Redesigning a nanobody against a CHAD domain-containing protein

The target is a CHAD domain-containing protein from an unclassified Nitrospirota bacterium: MAENVVRGKSLAAVASDIADGFVYLNPLVIKDFPTDIYKDLHNQMRKLQTAIRTDKFPSHDQTAIRNRNMRLQRLHQAIVVLQNSARVKKIIL

The starting nanobody, numbered sequentially along its chain, is: QVQLQESGGGLVQAGGSLRLSCAASGRIDSNYFVGWFRQAPGKEREFVATILWGDGKTYYTDSVKGRFTISRDNAKNTVYLQMNSLKPDDTAVYYCAALSLVQPPSNPNEPLAYWGQGTQVTVSS

Predicted complex (target, then binder):
Amino acid sequence: MAENVVRGKSLAAVASDIADGFVYLNPLVIKDFPTDIYKDLHNQMRKLQTAIRTDKFPSHDQTAIRNRNMRLQRLHQAIVVLQNSARVKKIIL
Amino acid sequence: QVQLQESGGGLVQAGGSLRLSCAASGRIDSNYFVGWFRQAPGKEREFVATILWGDGKTYYTDSVKGRFTISRDNAKNTVYLQMNSLKPDDTAVYYCAALSLVQPPSNPNEPLAYWGQGTQVTVSS
């Protein structure tokens, strides 16, 4: 298949990459962004946390439980970074 | 690496229109926002408009909503800012920027921001 067929990355995909530990938020760049991007990213991270919490719990699979908890923690850490930056800019999330 | 080249600035009467262009050299990853900031004399640089490269979603600062339109041409790797109903308060140097909210842990030295050199827009009353 042609390598140049690229599906665009949304903020939902960015939230998923954060949860999986492929990327992290950089507060130095975030401060340049407008309120609507703060709100959209916050919403996508919170929606992903809810989706992870309501997904079938992987009972008796300690590796899957740890992965689930790590994904939730990475999202929480990113939300804190975003909230702290938003507070400085007086953005209401 | 990405290099950004602005064009289309100039002098225009209030109420008039200008179209800025920003041509990007090199590949823009889908997680970048490509758009415009401006800096008026004596003021801090402020956000104007941006487009998320991956899905094309657009964002605007409140003072330009309804007057400015950001768009892109993927074939030309170019972002445009159509500025209508210009006001003297829109006078500024306009900078194209490609910004990423996120950084991979494995490459902490990857540039998260690319900036053009700016183009002057002057709106006379």
């Amino acid at each position: 298949m042609a390598e140049n067929v690229v599906r665009g990355k949304s903020l939902a995909a960015v939230a998923s990459d954060i949860a999986d530990g492929f990327v992290y938020l950089n507060p130095l760049v975030i401060k340049d962004f407008p309120t609507d991007i703060y709100k959209d990213l916050h919403n996508q991270m919170r929606k992903l946390q809810t989706a992870i919490r309501t997904d079938k719990f992987p009972s008796h699979d300690q590796t899957a439980i740890r992965n689930r908890n790590m994904r939730l923690q990475r999202l929480h850490q990113a939300i804190v970074v975003l909230q702290n930056s938003a507070r400085v800019k007086k953005i209401i999330l | 690496q990405v290099q950004l080249q602005e064009s289309g600035g100039g002098l225009v009467q209030a109420g008039g229109s200008l179209r800025l262009s920003c041509a990007a050299s090199g590949r823009i990853d889908s997680n970048y926002f490509v758009g415009w900031f401006r800096q008026a004399p004596g003021k801090e640089r402020e956000f104007v408009a941006t487009i998320l490269w991956g899905d094309g979603k657009t964002y605007y600062t409140d003072s330009v909503k309804g007057r400015f339109t950001i768009s892109r041409d993927n074939a030309k790797n170019t972002v445009y800012l159509q500025m209508n109903s210009l006001k003297p308060d829109d006078t500024a140097v306009y900078y194209c920027a490609a910004l990423s909210l996120v950084q991979p842990p494995s490459n902490p030295n990857e540039p998260l921001a690319y900036w053009g050199q700016g183009t002057q827009v002057t709106v006379s009353s």

All structures and binding effects here are computed rather than measured.

Consider S30D+F33M, both in CDR1. Relative to the starting baseline, predicted affinity is neither raised nor lowered. Asp30 lies against the target's Lys9, as the serine did. Met33 still meets the target's Phe33 and Ile37 but no longer reaches its Leu11, a loss apparently tolerated in this pairing. Neither substitution is kept.

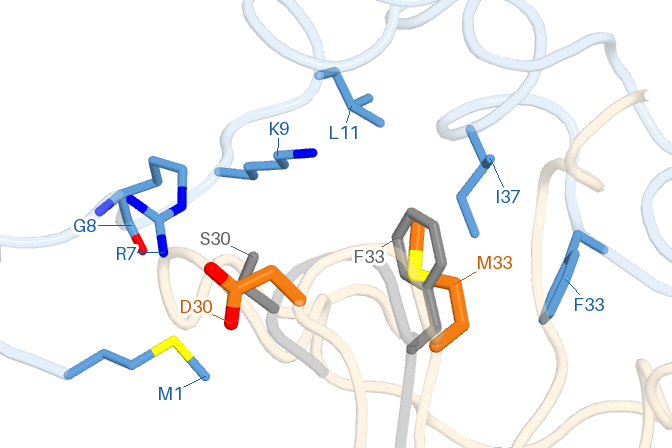
S30D+F33M near the target's Lys9, Leu11, Phe33 and Ile37, with old side chains in gray, new ones in orange and target residues in blue. Each close-up shows one of several predicted models, with close polar atoms joined by dashes; the text goes by what most predictions agree on, which may be fewer bonds.

For predicted binding, L52F+L101I is beneficial. In CDR2, the larger Phe52 keeps the leucine's contacts with the target's Ser10 and Leu11 and extends to Val14. In CDR3, Ile101 preserves a backbone hydrogen bond to the target's Asn26 and contacts with Ile30 and Phe33, while adding Leu25. Both seem to cover more hydrophobic surface, so either could be responsible. This becomes the baseline.

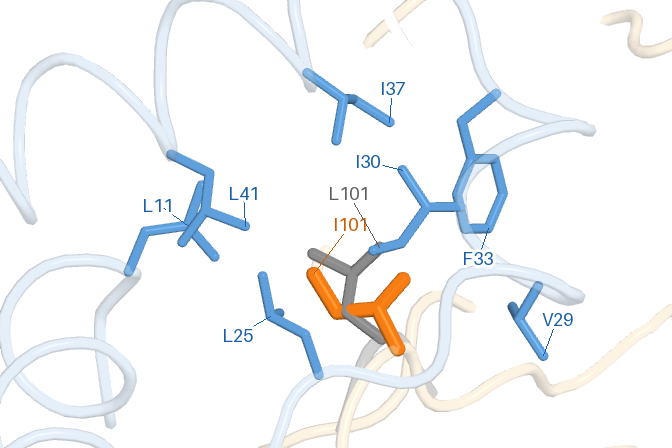
L101I among the target's Leu25, Ile30 and Phe33.

The binding outlook for Y59F+L112V is likely neutral. Without its hydroxyl, CDR2 residue 59 loses the hydrogen bond to the target's Asp40, though the ring stays against Asp36 and Ile37. The shorter Val112 in CDR3 keeps the target's Val29 and lets go of Asn26. Neither lost contact looks essential here, and the baseline stands.

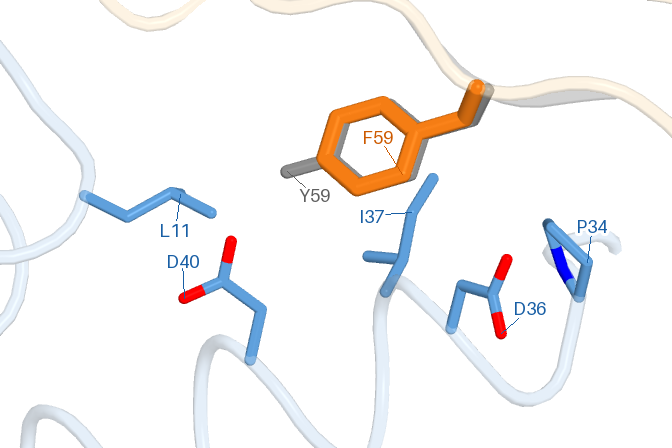
Y59F beside the target's Asp36, Ile37 and Asp40.

Introduce F52L+I101L+P104N and the prediction is no real shift in binding. The restored leucines give up the target's Val14 and Leu25, while Asn104 in CDR3 only grazes its Phe22 and Val23. Since undoing a helpful pair costs so little, the asparagine may be compensating, though its contacts do not show how. The baseline is unchanged.

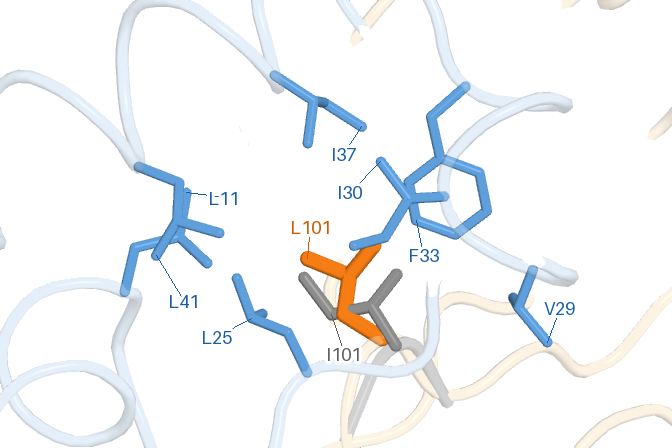
I101L with the target's Leu25, Ile30 and Phe33.

The computed effect of Q103K+P104N, in CDR3, is improved engagement of the target. Lys103 keeps the backbone hydrogen bond to the target's Tyr24 but drops the glutamine's side-chain bonds to Tyr24 and Asn26, and Asn104 makes only glancing contact. The binder's Phe33 regains the target's Leu11, but other contacts disappear, so the gain is not well explained. Replacing a rigid proline may let the loop settle more comfortably. Both substitutions join the baseline.

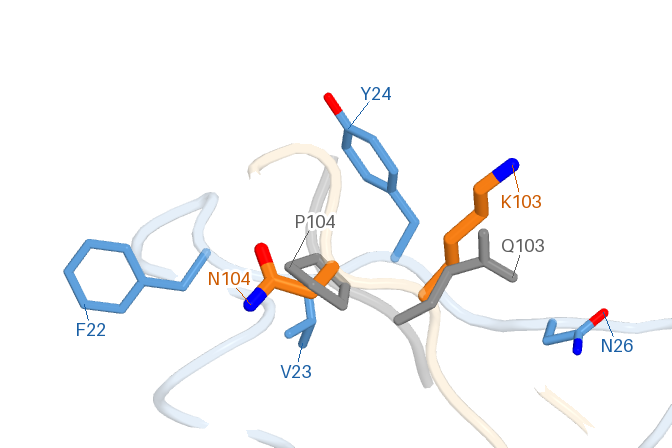
Q103K+P104N alongside the target's Phe22, Val23, Tyr24 and Asn26.

The next design carries F33M+N104Y. The predicted outcome is a steep decline in binding. Met33 again misses the target's Leu11. Tyr104 presses against the target's Val23, which the asparagine only brushed, and the neighboring binder Val102 loses the target's Leu25. Methionine was tolerated earlier, which casts suspicion on the bulky tyrosine, but the surrounding sequence has also changed. Both are discarded.

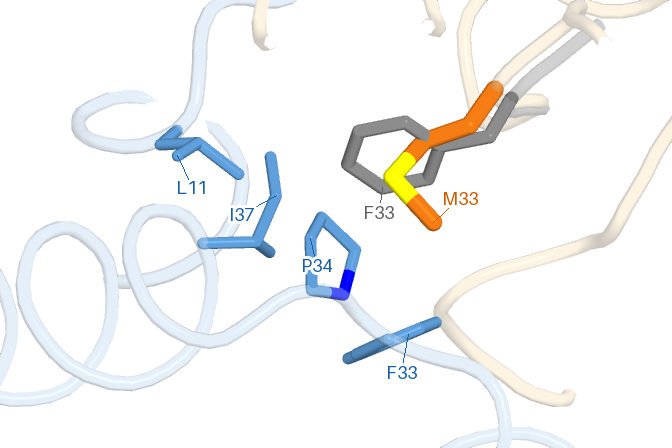
F33M facing the target's Leu11, Phe33 and Ile37.

Consider N109G+A113T, further along CDR3. Predicted affinity stays about level with the baseline. Residue 109 has no lasting contact with the target in either form, and Thr113 just skims its Val29. The binder's Ser100 gains a hydrogen bond to the target's Asn26, while binder Phe33 and Ile101 each give up some hydrophobic contact, perhaps an even trade. Neither substitution is adopted.

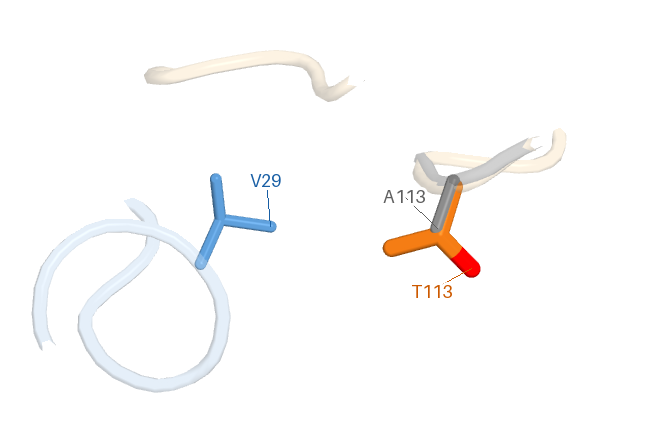
A113T next to the target's Val29.

For modelled binding, K57R+K103Y is detrimental. Arg57 in CDR2 forms the same salt bridge to the target's Asp40 as the lysine did. Tyr103 retains the backbone bond to the target's Tyr24 and adds contact with Tyr24 and Asn26. These contacts do not explain the decline, though a large ring may suit this loop less well than a flexible, charged lysine. The baseline keeps both lysines.

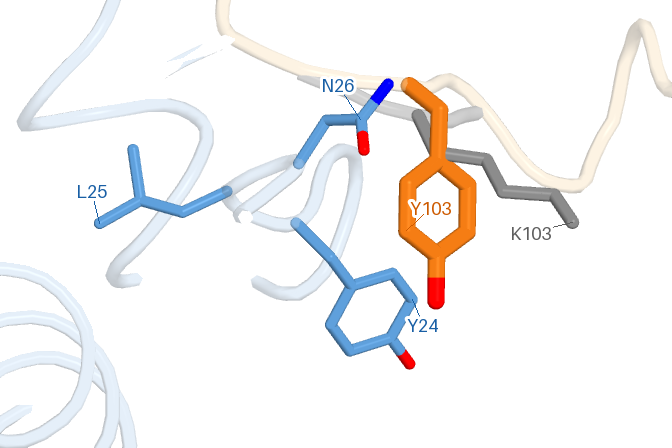
K103Y by the target's Tyr24, Leu25 and Asn26.

With D29S+S106R+A113T, the binding outlook is likely neutral. Residue 29 in CDR1 stays clear of the target before and after. Arg106 in CDR3 makes only a faint new contact with the target's Ala2, and Thr113 again brushes Val29. These positions sit at the fringe of the interface, which probably explains why even changes of charge matter little. None is carried forward.

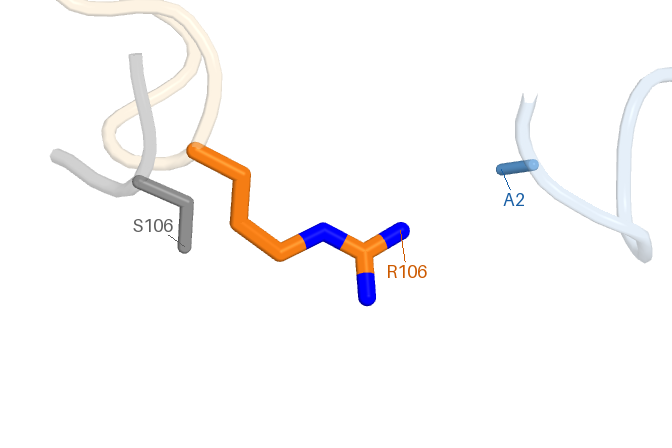
S106R near the target's Ala2.

Introduce T50P+P111K+A113T and what you get is a predicted improvement in binding. Thr50 in CDR2 hardly reached the target's Ile37, whereas Pro50 rests against both Pro34 and Ile37, putting a compact nonpolar ring on a nonpolar patch. Lys111 in CDR3, like the proline it replaces, has no steady target contact, and Thr113 has already appeared in neutral designs. Pro50 is the likeliest contributor, although it is not tested alone. All three enter the baseline.

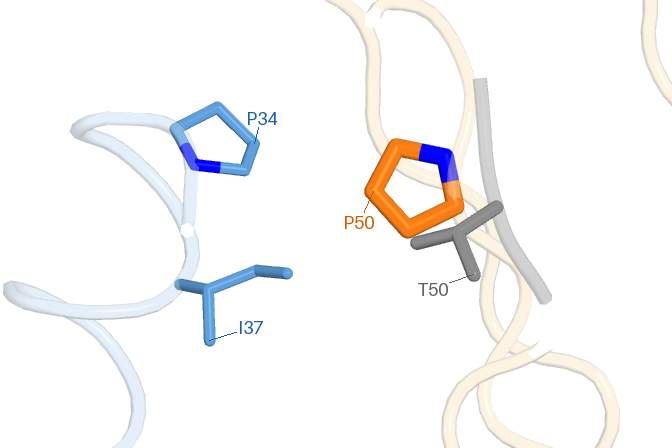
T50P with the target's Pro34 and Ile37.

The computed effect of F33L+F52Y+S100V is sharply reduced engagement. Leu33 falls short of the target's Leu11. Tyr52 hydrogen-bonds to the backbone of the target's Lys9 but leaves Val14, and Val100 loses the serine's bond to the target's Asn26. The framework salt bridge from binder Arg45 to target Asp32 also breaks. With losses this widespread, no single substitution can be blamed, and all are dropped.

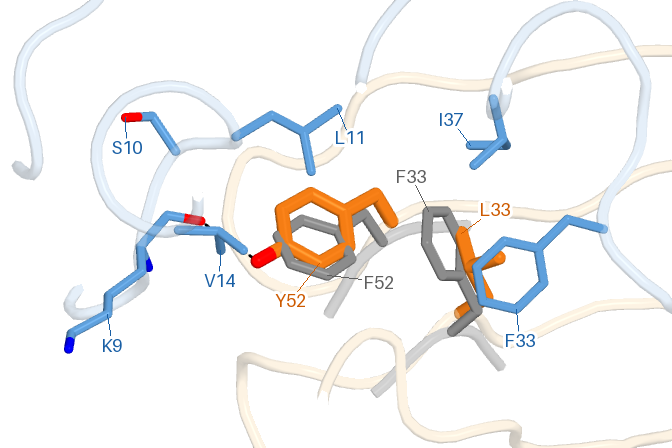
F33L+F52Y with the target's Lys9, Leu11, Val14, Phe33 and Ile37.

Next comes Y59R+K103W, and the predicted outcome is a large decline. Arg59 turns the hydrogen bond with the target's Asp40 into a salt bridge but loses contact with Asp36. The binder's Lys57 already pairs with Asp40, so another positive charge may add little. Trp103 keeps its backbone bond to the target's Tyr24 and leans on that residue instead of Asn26. As with tyrosine, an aromatic at 103 accompanies a poorer prediction. The baseline stays.

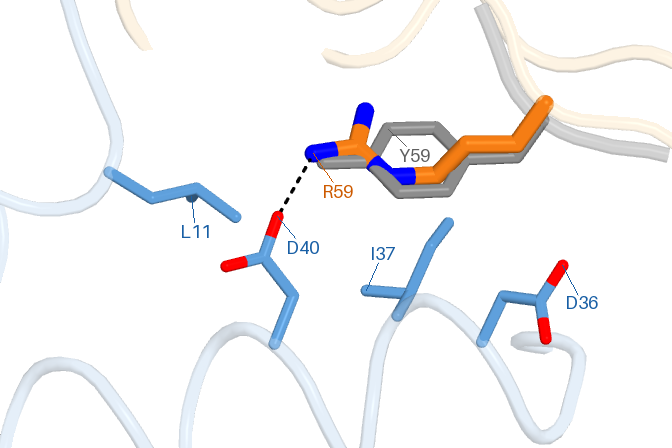
Y59R near the target's Asp36, Ile37 and Asp40.

Consider N31S+F52Y+T113V. Relative to the baseline, predicted affinity is lowered. Residue 31 in CDR1 remains out of steady contact, and Val113 skims the target's Val29 as threonine did. Tyr52 again trades the target's Val14 for a bond to the Lys9 backbone, while the binder's Asp55 loses its own bond to Lys9 and its contact with Ser10. The added hydroxyl plausibly disturbs an arrangement that phenylalanine leaves intact. The design is set aside.

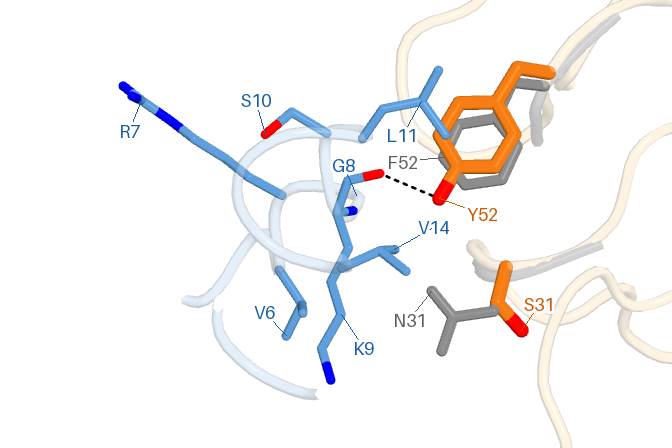
N31S+F52Y beside the target's Lys9, Ser10, Leu11 and Val14.

For predicted binding, F52L+Y59F is detrimental. Leu52 cannot reach the target's Val14, and Phe59 cannot hydrogen-bond to its Asp40. Each substitution appeared earlier in a neutral design, so the two losses may add up, or they may matter more in the present baseline. Phe52 and Tyr59 are retained.

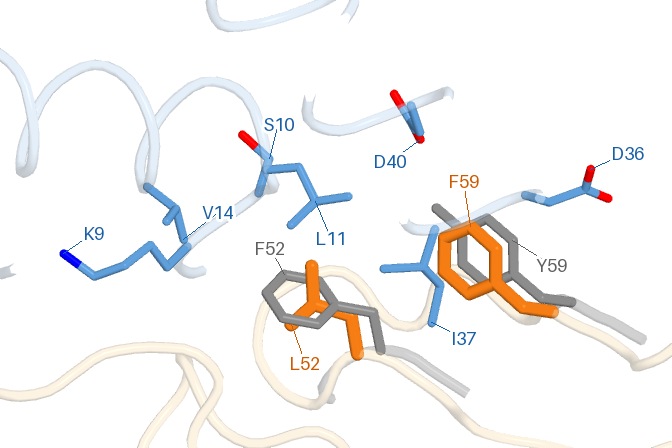
F52L+Y59F with the target's Leu11, Val14, Ile37 and Asp40.

The binding outlook for F33I+P50M+Y59M is likely strongly negative. Ile33 holds only the target's Phe33, losing Leu11 and Ile37. Met50 touches the same target residues as the proline, but Met59 moves toward the target's Pro34 and away from Ile37 and Asp40. Binder Phe52 also loses Val14, and framework Lys65 loses its salt bridge to the target's Asp36. The substitutions are all hydrophobic, which suggests this patch depends on shape as well as greasiness. None is kept.

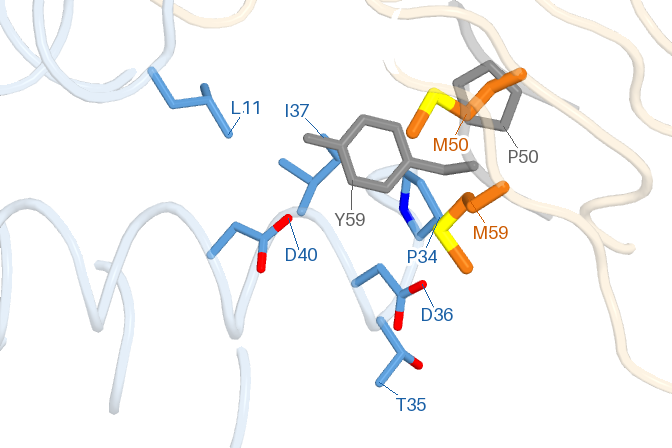
P50M+Y59M around the target's Pro34, Asp36, Ile37 and Asp40.

Introduce G54V+D55E in CDR2 and the prediction is a marked decline in binding. Asp55 made a backbone hydrogen bond to the target's Lys9 and lay against Ser10, while Glu55 loses the bond and scarcely meets Ser10. Val54, like the glycine, only grazes this target loop. The whole binder shifts, separating its Phe33 from the target's Ile37 and its Arg45 from Asp32. Valine may not allow the turn that glycine does, or glutamate may be too long. The baseline is unchanged.

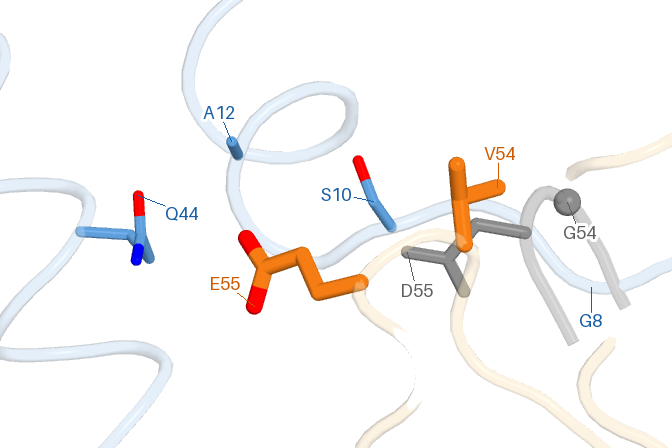
G54V+D55E near the target's Gly8 and Ser10, with the old binder laid onto the new pose.

The best design overall carries T50P+L52F+L101I+Q103K+P104N+P111K+A113T. It has a confidently modelled interface and is predicted to bind far better than the start: QVQLQESGGGLVQAGGSLRLSCAASGRIDSNYFVGWFRQAPGKEREFVAPIFWGDGKTYYTDSVKGRFTISRDNAKNTVYLQMNSLKPDDTAVYYCAALSIVKNPSNPNEKLTYWGQGTQVTVSS

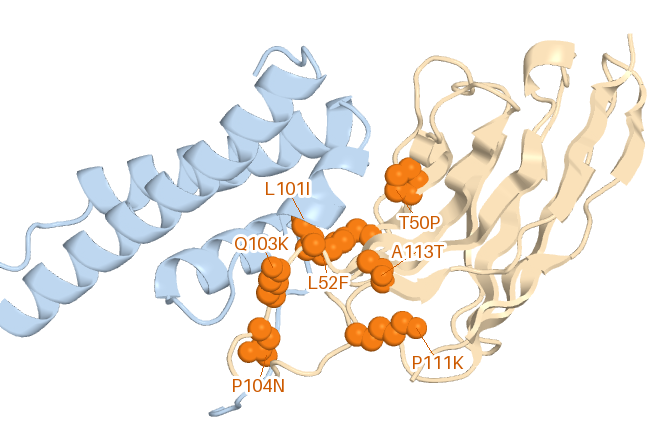
The final complex, with the target in pale blue, the binder in pale orange and side chains that differ from the start as orange spheres.

The predictions favor a binder that closely fits the hydrophobic surface formed by the target's Leu11, Val14, Phe33, Pro34 and Ile37. That means phenylalanine at binder positions 33 and 52, a compact proline at 50, and tyrosine at 59, whose hydroxyl reaches the target's Asp40. Around this patch, binder Arg45, Lys57 and Lys65 pair with the target's Asp32, Asp40 and Asp36, while Gly54 and Asp55 sit by its Lys9 loop.

In CDR3, the favored arrangement has backbone hydrogen bonds from binder Ile101 and Lys103 to the target's Asn26 and Tyr24. Branched hydrophobic side chains at 101 and 102 supply the packing, with polar, nonaromatic residues at 103 and 104. Binder positions 29, 106 and 109 appear forgiving.

The predictions argue against large aromatics at 103 or 104, tyrosine at 52, arginine or methionine at 59, nonaromatic residues at 33 and extra bulk at 54 and 55. Each was tried only alongside other substitutions, so these cautions are firmest for the combinations tested.